# Mutating a nanobody against the HigA antitoxin

The starting design was a 125-residue nanobody (VHH) that sat with all three CDR loops against the HigA family addiction module antitoxin of Paraburkholderia tropica.

Target sequence: MAITHPTARIMSIRTSPPLHPGEILREHVLPALGHSIATAADELSVSRSRLAHVIHERTTLSCEMAIRIEKWLRNIPGGGTADQWISLQTAFDLWRAREKGIIGVQRLPDSAFRFR

Starting design: QVQLVESGGGSVQAGGSLRLSCVASGDFRRIVDLGWFRQAPGKEREGVAALRKVFGTTYYADSVKGRFTVSLDNAKNTVYLQMNSLKPEDTALYYCAAKKEWFRLTIDPEDYDYWGQGTQVTVSA

Predicted complex (target, then binder):
């Protein structure tokens, strides 16, 4: 969706999607290294296709891949721990699921929780 | 490309607290790091604190460690500087700044690309 919103007031609250780990790799990490997807995949010891799917947001970032990225960027300040990389993916997935909407879930009645 | 507007400055007595805000607009998604800087009259601009947007990693000048806290609200595109236990030496014009460069997480003003116009903080003895 293109950015077509009018200029927002300073006090308005905006909701935007969380950063996807693939977006960070594609827009920040690879350009800063000057590396191609093929070169980065080789450094991470994964197939180019596997890394490309993550970078283009076609698959989730696995725990294994997160650990590989943590090790890869270990000497770079702010390069991120595996936990941090996984949290980015989880936040994005949760946001997307909420945007799609989950229906049919019955809320438990207050009578189930009346004891204090 | 990225506009930064600071607010929250003012006058307080030593030992007091203030919270600065910096609202970012424009191409915020491409910003890697955000920082707070300050300049006292007759002195060079110096780094106070920095935050890597993606992971929230922070870095502080030794003179403010334990007293100041930088934080970010991504939903509001707003970075904050909570300043506690303020001292007269903290009196300065405080600037918000941002950069796109990934590999230099520093509080060196020369590494930052975008700057606000500043907000004055005055701490009286």
């Amino acid at each position: 969706m293109a950015i077509t919103h009018p200029t927002a007031r300073i006090m308005s609250i905006r909701t935007s999607p969380p950063l996807h780990p693939g977006e960070i790799l594609r827009e920040h990490v690879l350009p800063a290294l000057g590396h191609s997807i093929a070169t980065a995949a080789d450094e991470l010891s994964v197939s180019r296709s596997r890394l490309a799917h993550v970078i283009h947001e076609r698959t989730t970032l696995s725990c294994e891949m997160a650990i590989r990225i943590e090790k890869w960027l270990r000497n770079i300040p702010g390069g991120g721990t595996a936990d941090q990389w996984i949290s980015l993916q989880t936040a994005f997935d949760l946001w997307r699921a909420r945007e799609k909407g989950i229906i049919g879930v019955q809320r438990l009645p207050d009578s189930a929780f009346r004891f204090r | 490309q990225v506009q930064l507007v600071e607010s929250g400055g003012g006058s307080v007595q030593a030992g007091g607290s203030l919270r600065l805000s910096c609202v970012a607009s424009g191409d915020f998604r491409r910003i890697v790091d955000l920082g707070w800087f300050r300049q006292a009259p007759g002195k060079e601009r110096e780094g106070v604190a920095a935050l890597r947007k993606v992971f929230g990693t922070t870095y502080y000048a030794d003179s403010v460690k334990g007293r100041f806290t930088v934080s970010l609200d991504n939903a509001k595109n707003t970075v904050y500087l909570q300043m506690n236990s303020l001292k007269p030496e903290d009196t300065a014009l405080y600037y918000c700044a941002a950069k796109k460069e990934w590999f230099r997480l520093t509080i060196d003003p020369e590494d930052y690309d975008y700057w606000g116009q500043g907000t004055q903080v005055t701490v009286s003895a």

In CDR1, R29 and R30 formed salt bridges with target E23 and E27, while V32 touched target H28. In CDR2, R52 hydrogen-bonded to the target backbone at P77 and G78, and V54 and F55 met at target L88. In CDR3, W102 and F103 covered a largely nonpolar patch including target V29, A32 and I76. Numbering is sequential along each chain.

All interfaces were generated by a model, and all binding effects were predicted from them rather than measured.

## V54T

Binder V54 rested against target I24 and L88. Swapped into the starting design, V54T left predicted binding about the same and was not kept. Threonine held on to I24 but lost L88; its similar branched shape probably made it an adequate substitute.

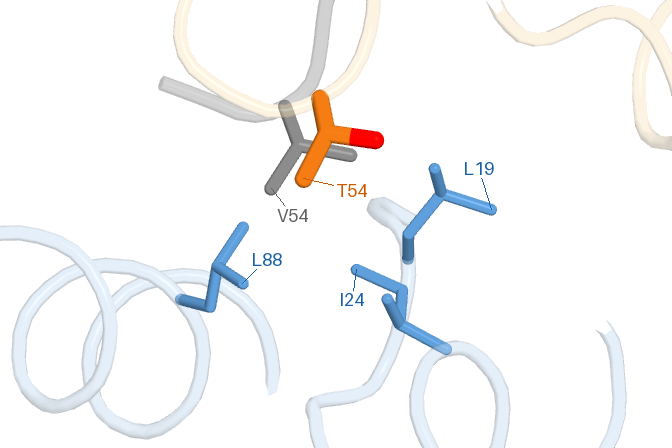
V54T beside target L19, I24 and L88, with the old side chain gray, the new one orange and target residues blue. Only one of the repeated predictions is pictured each time, with dashes for its possible hydrogen bonds; the description keeps to bonds found in a majority of the models.

## R104P

Binder R104, in CDR3, had no stable contact with the target. With R104P introduced, predicted affinity rose sharply, and this mutant became the running best. Proline lay against target P77. Elsewhere, binder T57 gained a hydrogen bond to target Q84, while R52 lost its bond to P77. Proline may have both supplied a nonpolar contact and stiffened the loop.

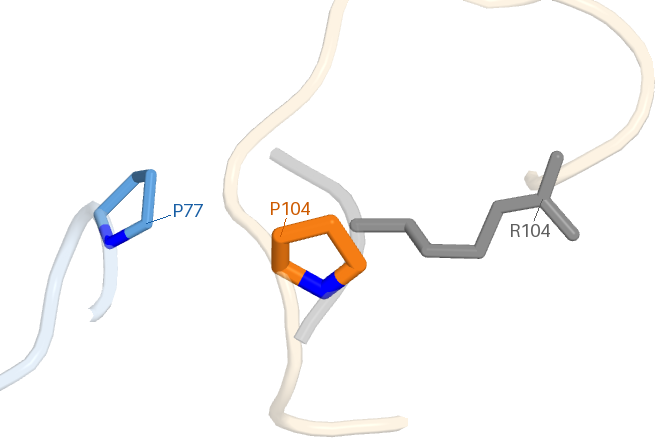
R104P beside target P77.

## R29G and R30H

Binder R29 paired with target E23, touched L19 and hydrogen-bonded to the P17 backbone; R30 now only grazed target E27 and H28. The R29G, R30H mutant was predicted to bind about as strongly as the running best and was set aside. Neither new residue made a lasting contact, suggesting that these arginines contributed little net binding.

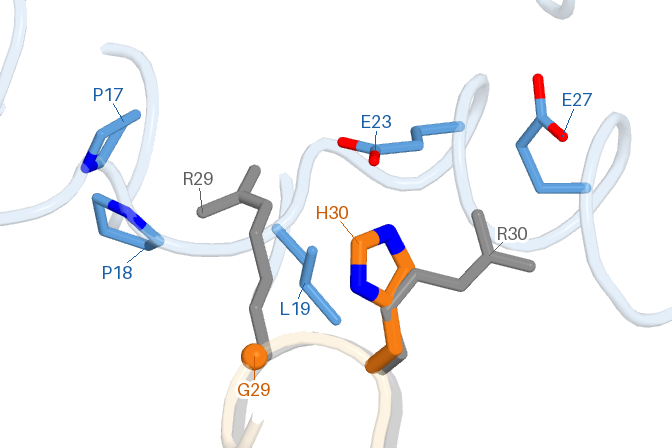
R29G and R30H near target P17, L19, E23 and E27.

## V54A

V54A trimmed the binder valine that touched target I24 and L88. It yielded a binder expected to grip far less firmly than the running best, and was dropped. The mutant could not be placed reliably on the target. Since threonine had been tolerated, lost bulk was a plausible cause.

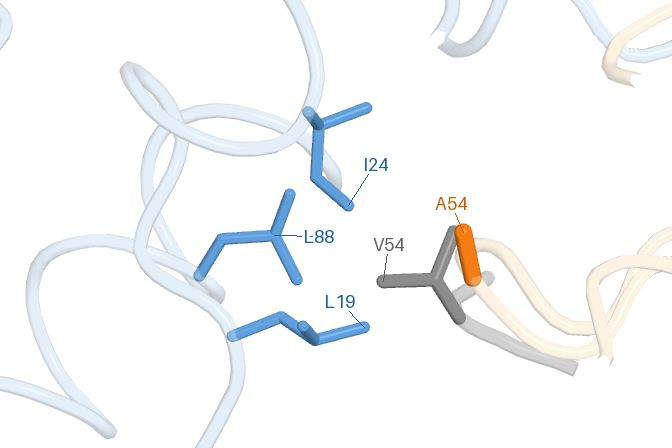
V54A laid onto the earlier design's pose, beside target L19, I24 and L88.

## R29Y

R29Y replaced the binder arginine contacting target P17, L19 and E23. In predicted binding, the mutant was on par with the running best, which stayed. Tyrosine retained the L19 contact and hydrogen-bonded to E23, again suggesting that the salt bridge was dispensable.

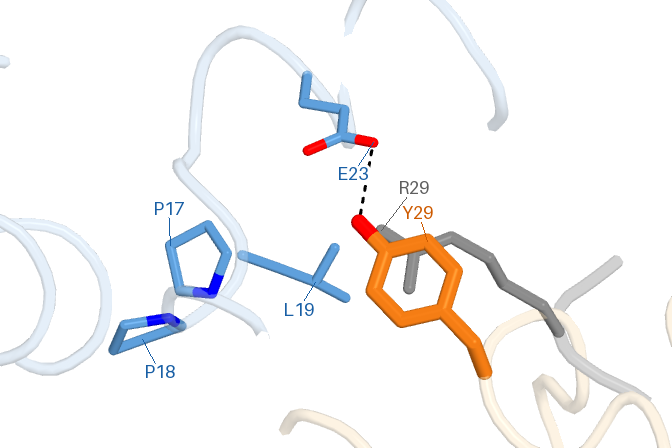
R29Y beside target P17, L19 and E23.

## F55N and L105F

Binder F55 nestled among target G80, Q84, W85 and L88, while L105 touched target P77. Swapped into the running best, F55N and L105F severely impaired modelled binding and were discarded. No dependable pose emerged. A small polar residue may have suited the W85 and L88 surface poorly, but this pair could not separate that from the effect of L105F.

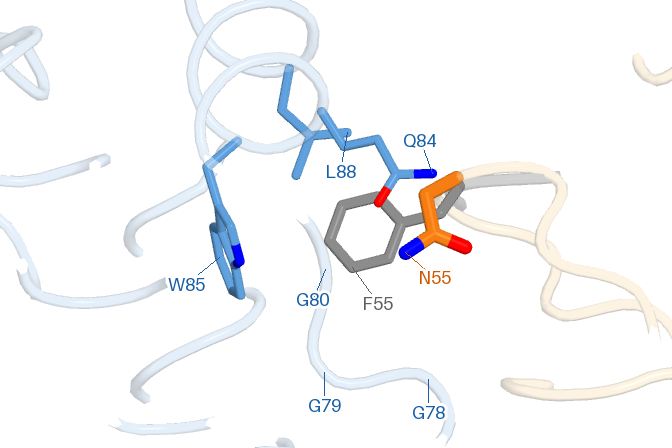
F55N laid onto the earlier design's pose, near target G80, Q84, W85 and L88.

## R52T

Binder R52 lay against target G78 and hydrogen-bonded to its backbone. With R52T introduced, computed affinity fell, so arginine stayed. Threonine only brushed G78, and the bond from binder T57 to target Q84 disappeared. The shorter side chain probably could not reach the backbone.

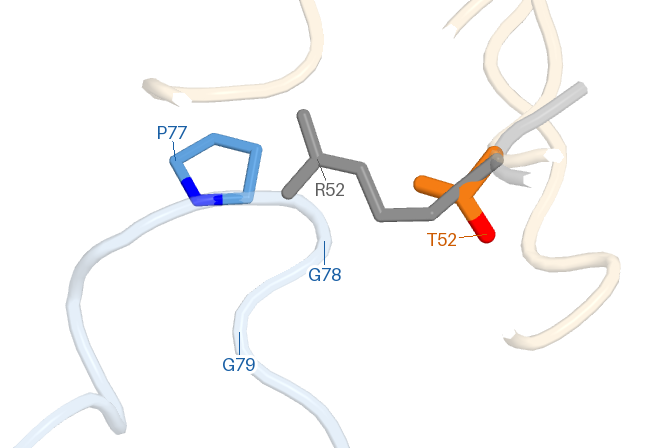
R52T beside target P77, G78 and G79.

## F103A

In the running best, binder F103 leaned on target I76. The F103A mutant was predicted to bind more strongly and became the new running best. Alanine made only a glancing contact with target P77. The contacts did not explain the gain, though the large ring may have fitted awkwardly.

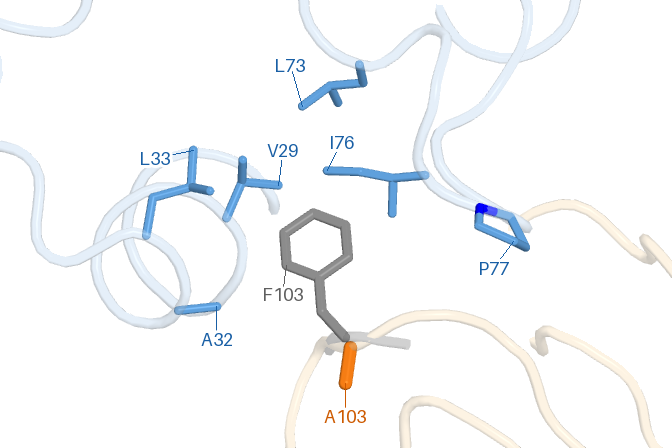
F103A near target A32, L33, I76 and P77.

## V54A on the F103A background

Binder V54 still touched target I24 and L88. Here V54A yielded a binder expected to hold the target less firmly than the running best, and valine was retained. Alanine merely skimmed target L19, I24 and L88, although binder L105 gained packing against target P77. A lone methyl group was apparently too small to fill the space.

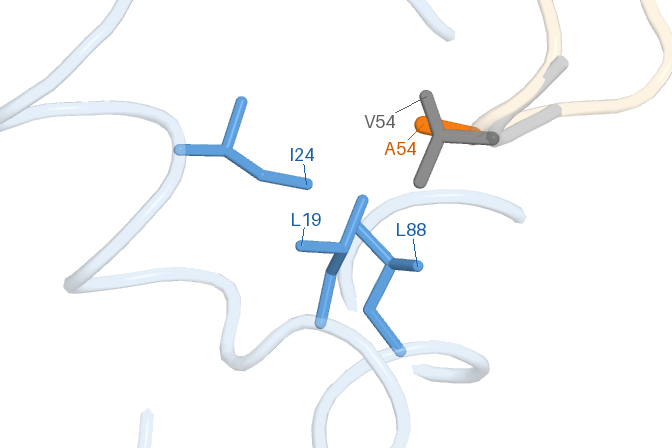
V54A beside target L19, I24 and L88.

## F55L

F55L removed the binder ring lying against target G80, Q84, W85 and L88. In predicted binding, this mutant was far inferior to the running best and was dropped. Leucine kept only W85 and L88. Binder R29 lost target P17 and L19, and V32 lost H28, while T57 and L105 gained contacts at target P77 or G78. The ring's broad surface may have helped seat the whole nanobody.

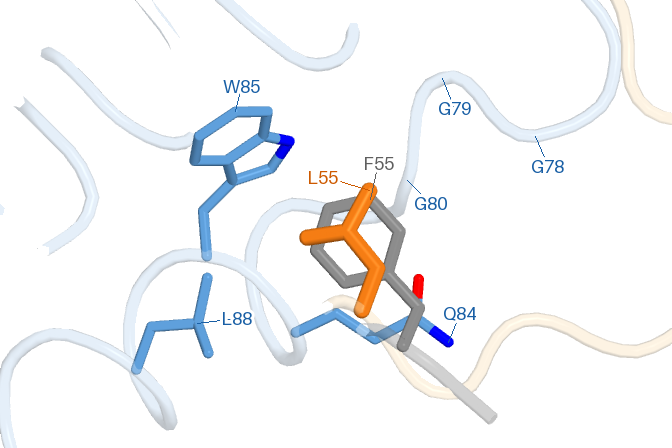
F55L near target G80, Q84, W85 and L88.

## T57P and K100G

Binder T57 hydrogen-bonded to target Q84, and K100 grazed target H28. Together, T57P and K100G greatly weakened modelled binding and were not kept. Glycine still grazed H28, but proline made no stable contact. Binder R52 lost target G78 and P104 lost P77, while framework A75 met target R14. Either mutation could have reshaped its loop.

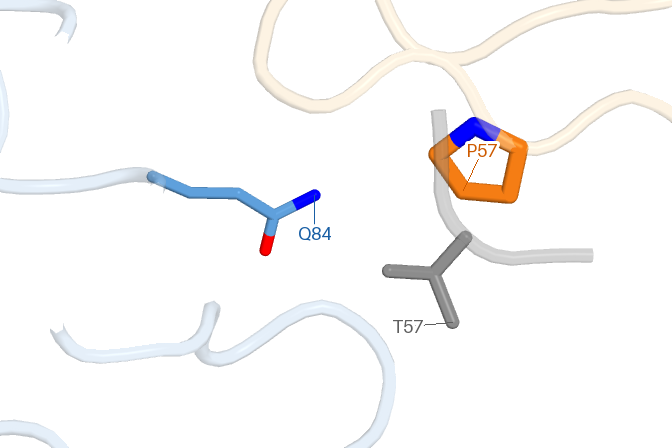
T57P beside target Q84.

## R29K and P104R

Binder R29 contacted target P17, L19 and E23, and P104 rested on target P77. With R29K and P104R introduced, predicted affinity fell steeply, and the running best stood. Lysine kept only the E23 salt bridge, while R104 still touched P77. The earlier mutants pointed to losing proline as the likelier cause, perhaps through loop shape.

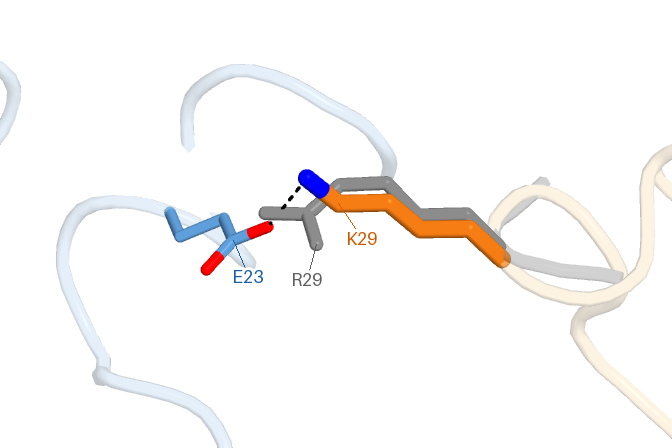
R29K beside target E23, with the old binder laid onto the new pose.

## R52D

Binder R52 still bonded to the backbone of target G78. The R52D mutant was predicted to bind much more weakly than the running best and was discarded. Aspartate scarcely reached G78, and hydrogen bonds from binder T57 to target Q84 and binder L105 to target P77 vanished. Being short and negatively charged, it was probably a poor partner for the loop's carbonyls.

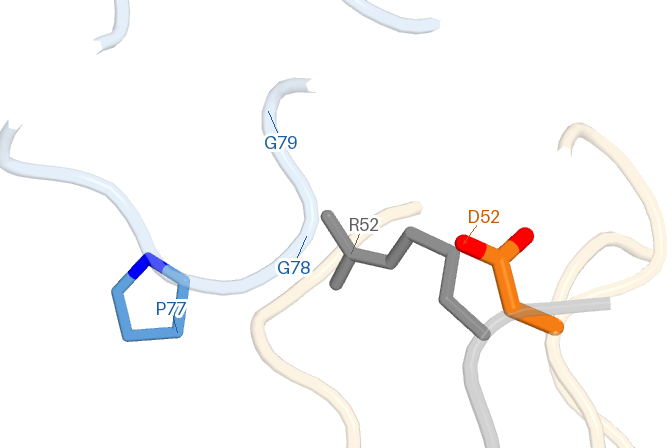
R52D beside target P77, G78 and G79.

## K99A and D111K

Binder K99 and D111, both in CDR3, had no lasting target contacts. K99A with D111K yielded a binder expected to grip more firmly, which became the running best. Neither new residue engaged the target, but binder P104 gained packing against target I76, and L105 against P77. The pair may have repositioned CDR3, though neither mutation was tested alone.

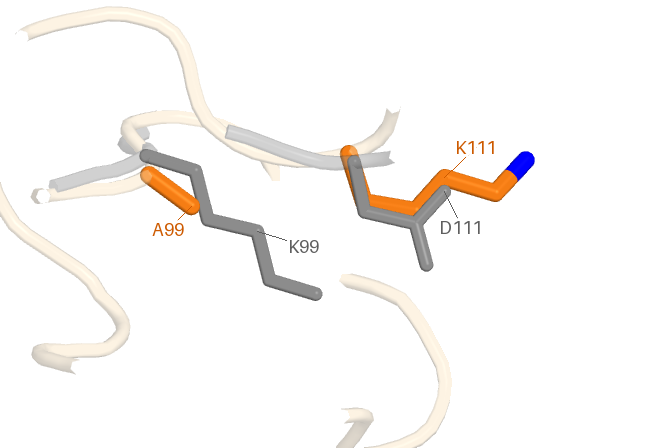
K99A and D111K, with no target residue close enough to draw.

## E101R and I107L

Binder E101 and I107 also lacked stable target contacts. E101R with I107L left predicted binding roughly on par with the running best, and the pair was not adopted. The replacements likewise stayed clear of the target, which probably explained the result.

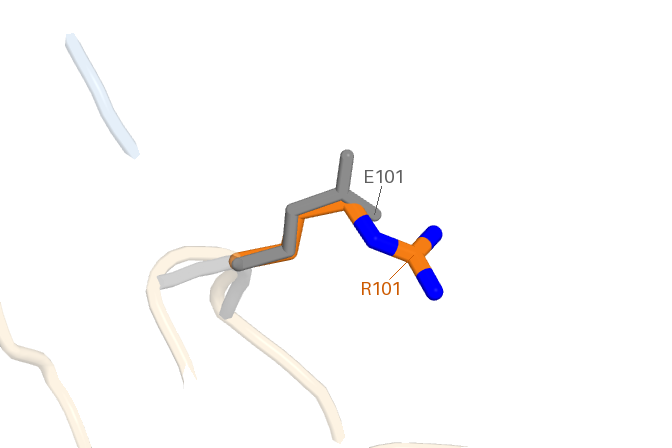
E101R, with no target residue close enough to draw.

## The design with K99A, F103A, R104P and D111K

The overall best design carried these four CDR3 mutations. It was predicted to bind far better than the start, with a confidently modelled interface.

Final design: QVQLVESGGGSVQAGGSLRLSCVASGDFRRIVDLGWFRQAPGKEREGVAALRKVFGTTYYADSVKGRFTVSLDNAKNTVYLQMNSLKPEDTALYYCAAAKEWAPLTIDPEKYDYWGQGTQVTVSA

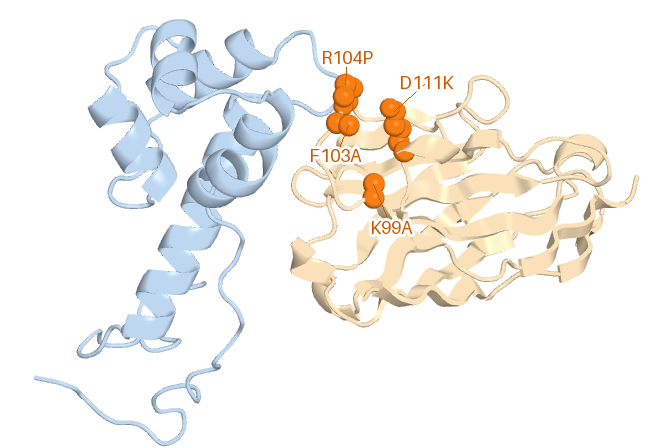
The final complex, with the target pale blue, the binder pale orange and side chains that differ from the start as orange spheres.

The predictions favored a CDR2 with an aromatic F55 against target G80, Q84, W85 and L88, and a branched, valine-sized residue at 54 against target I24. They also favored a long hydrogen-bond donor, R52, at the target G78 backbone, with T57 bonded to target Q84 nearby.

In CDR3, they favored a small residue at 103 and proline at 104 against target I76 and P77, with L105 alongside and apparently indirect help from A99 and K111 together. Binder W102 covered target I24, H28, V29 and A32, and V32 touched H28, though neither was mutated. Binder positions 29 and 30 appeared tolerant despite their initial salt bridges.

By these predictions, the changes to avoid were shrinking 54 to alanine, removing the ring at 55, placing a short or acidic residue at 52, giving up proline at 104, and combining T57P with K100G.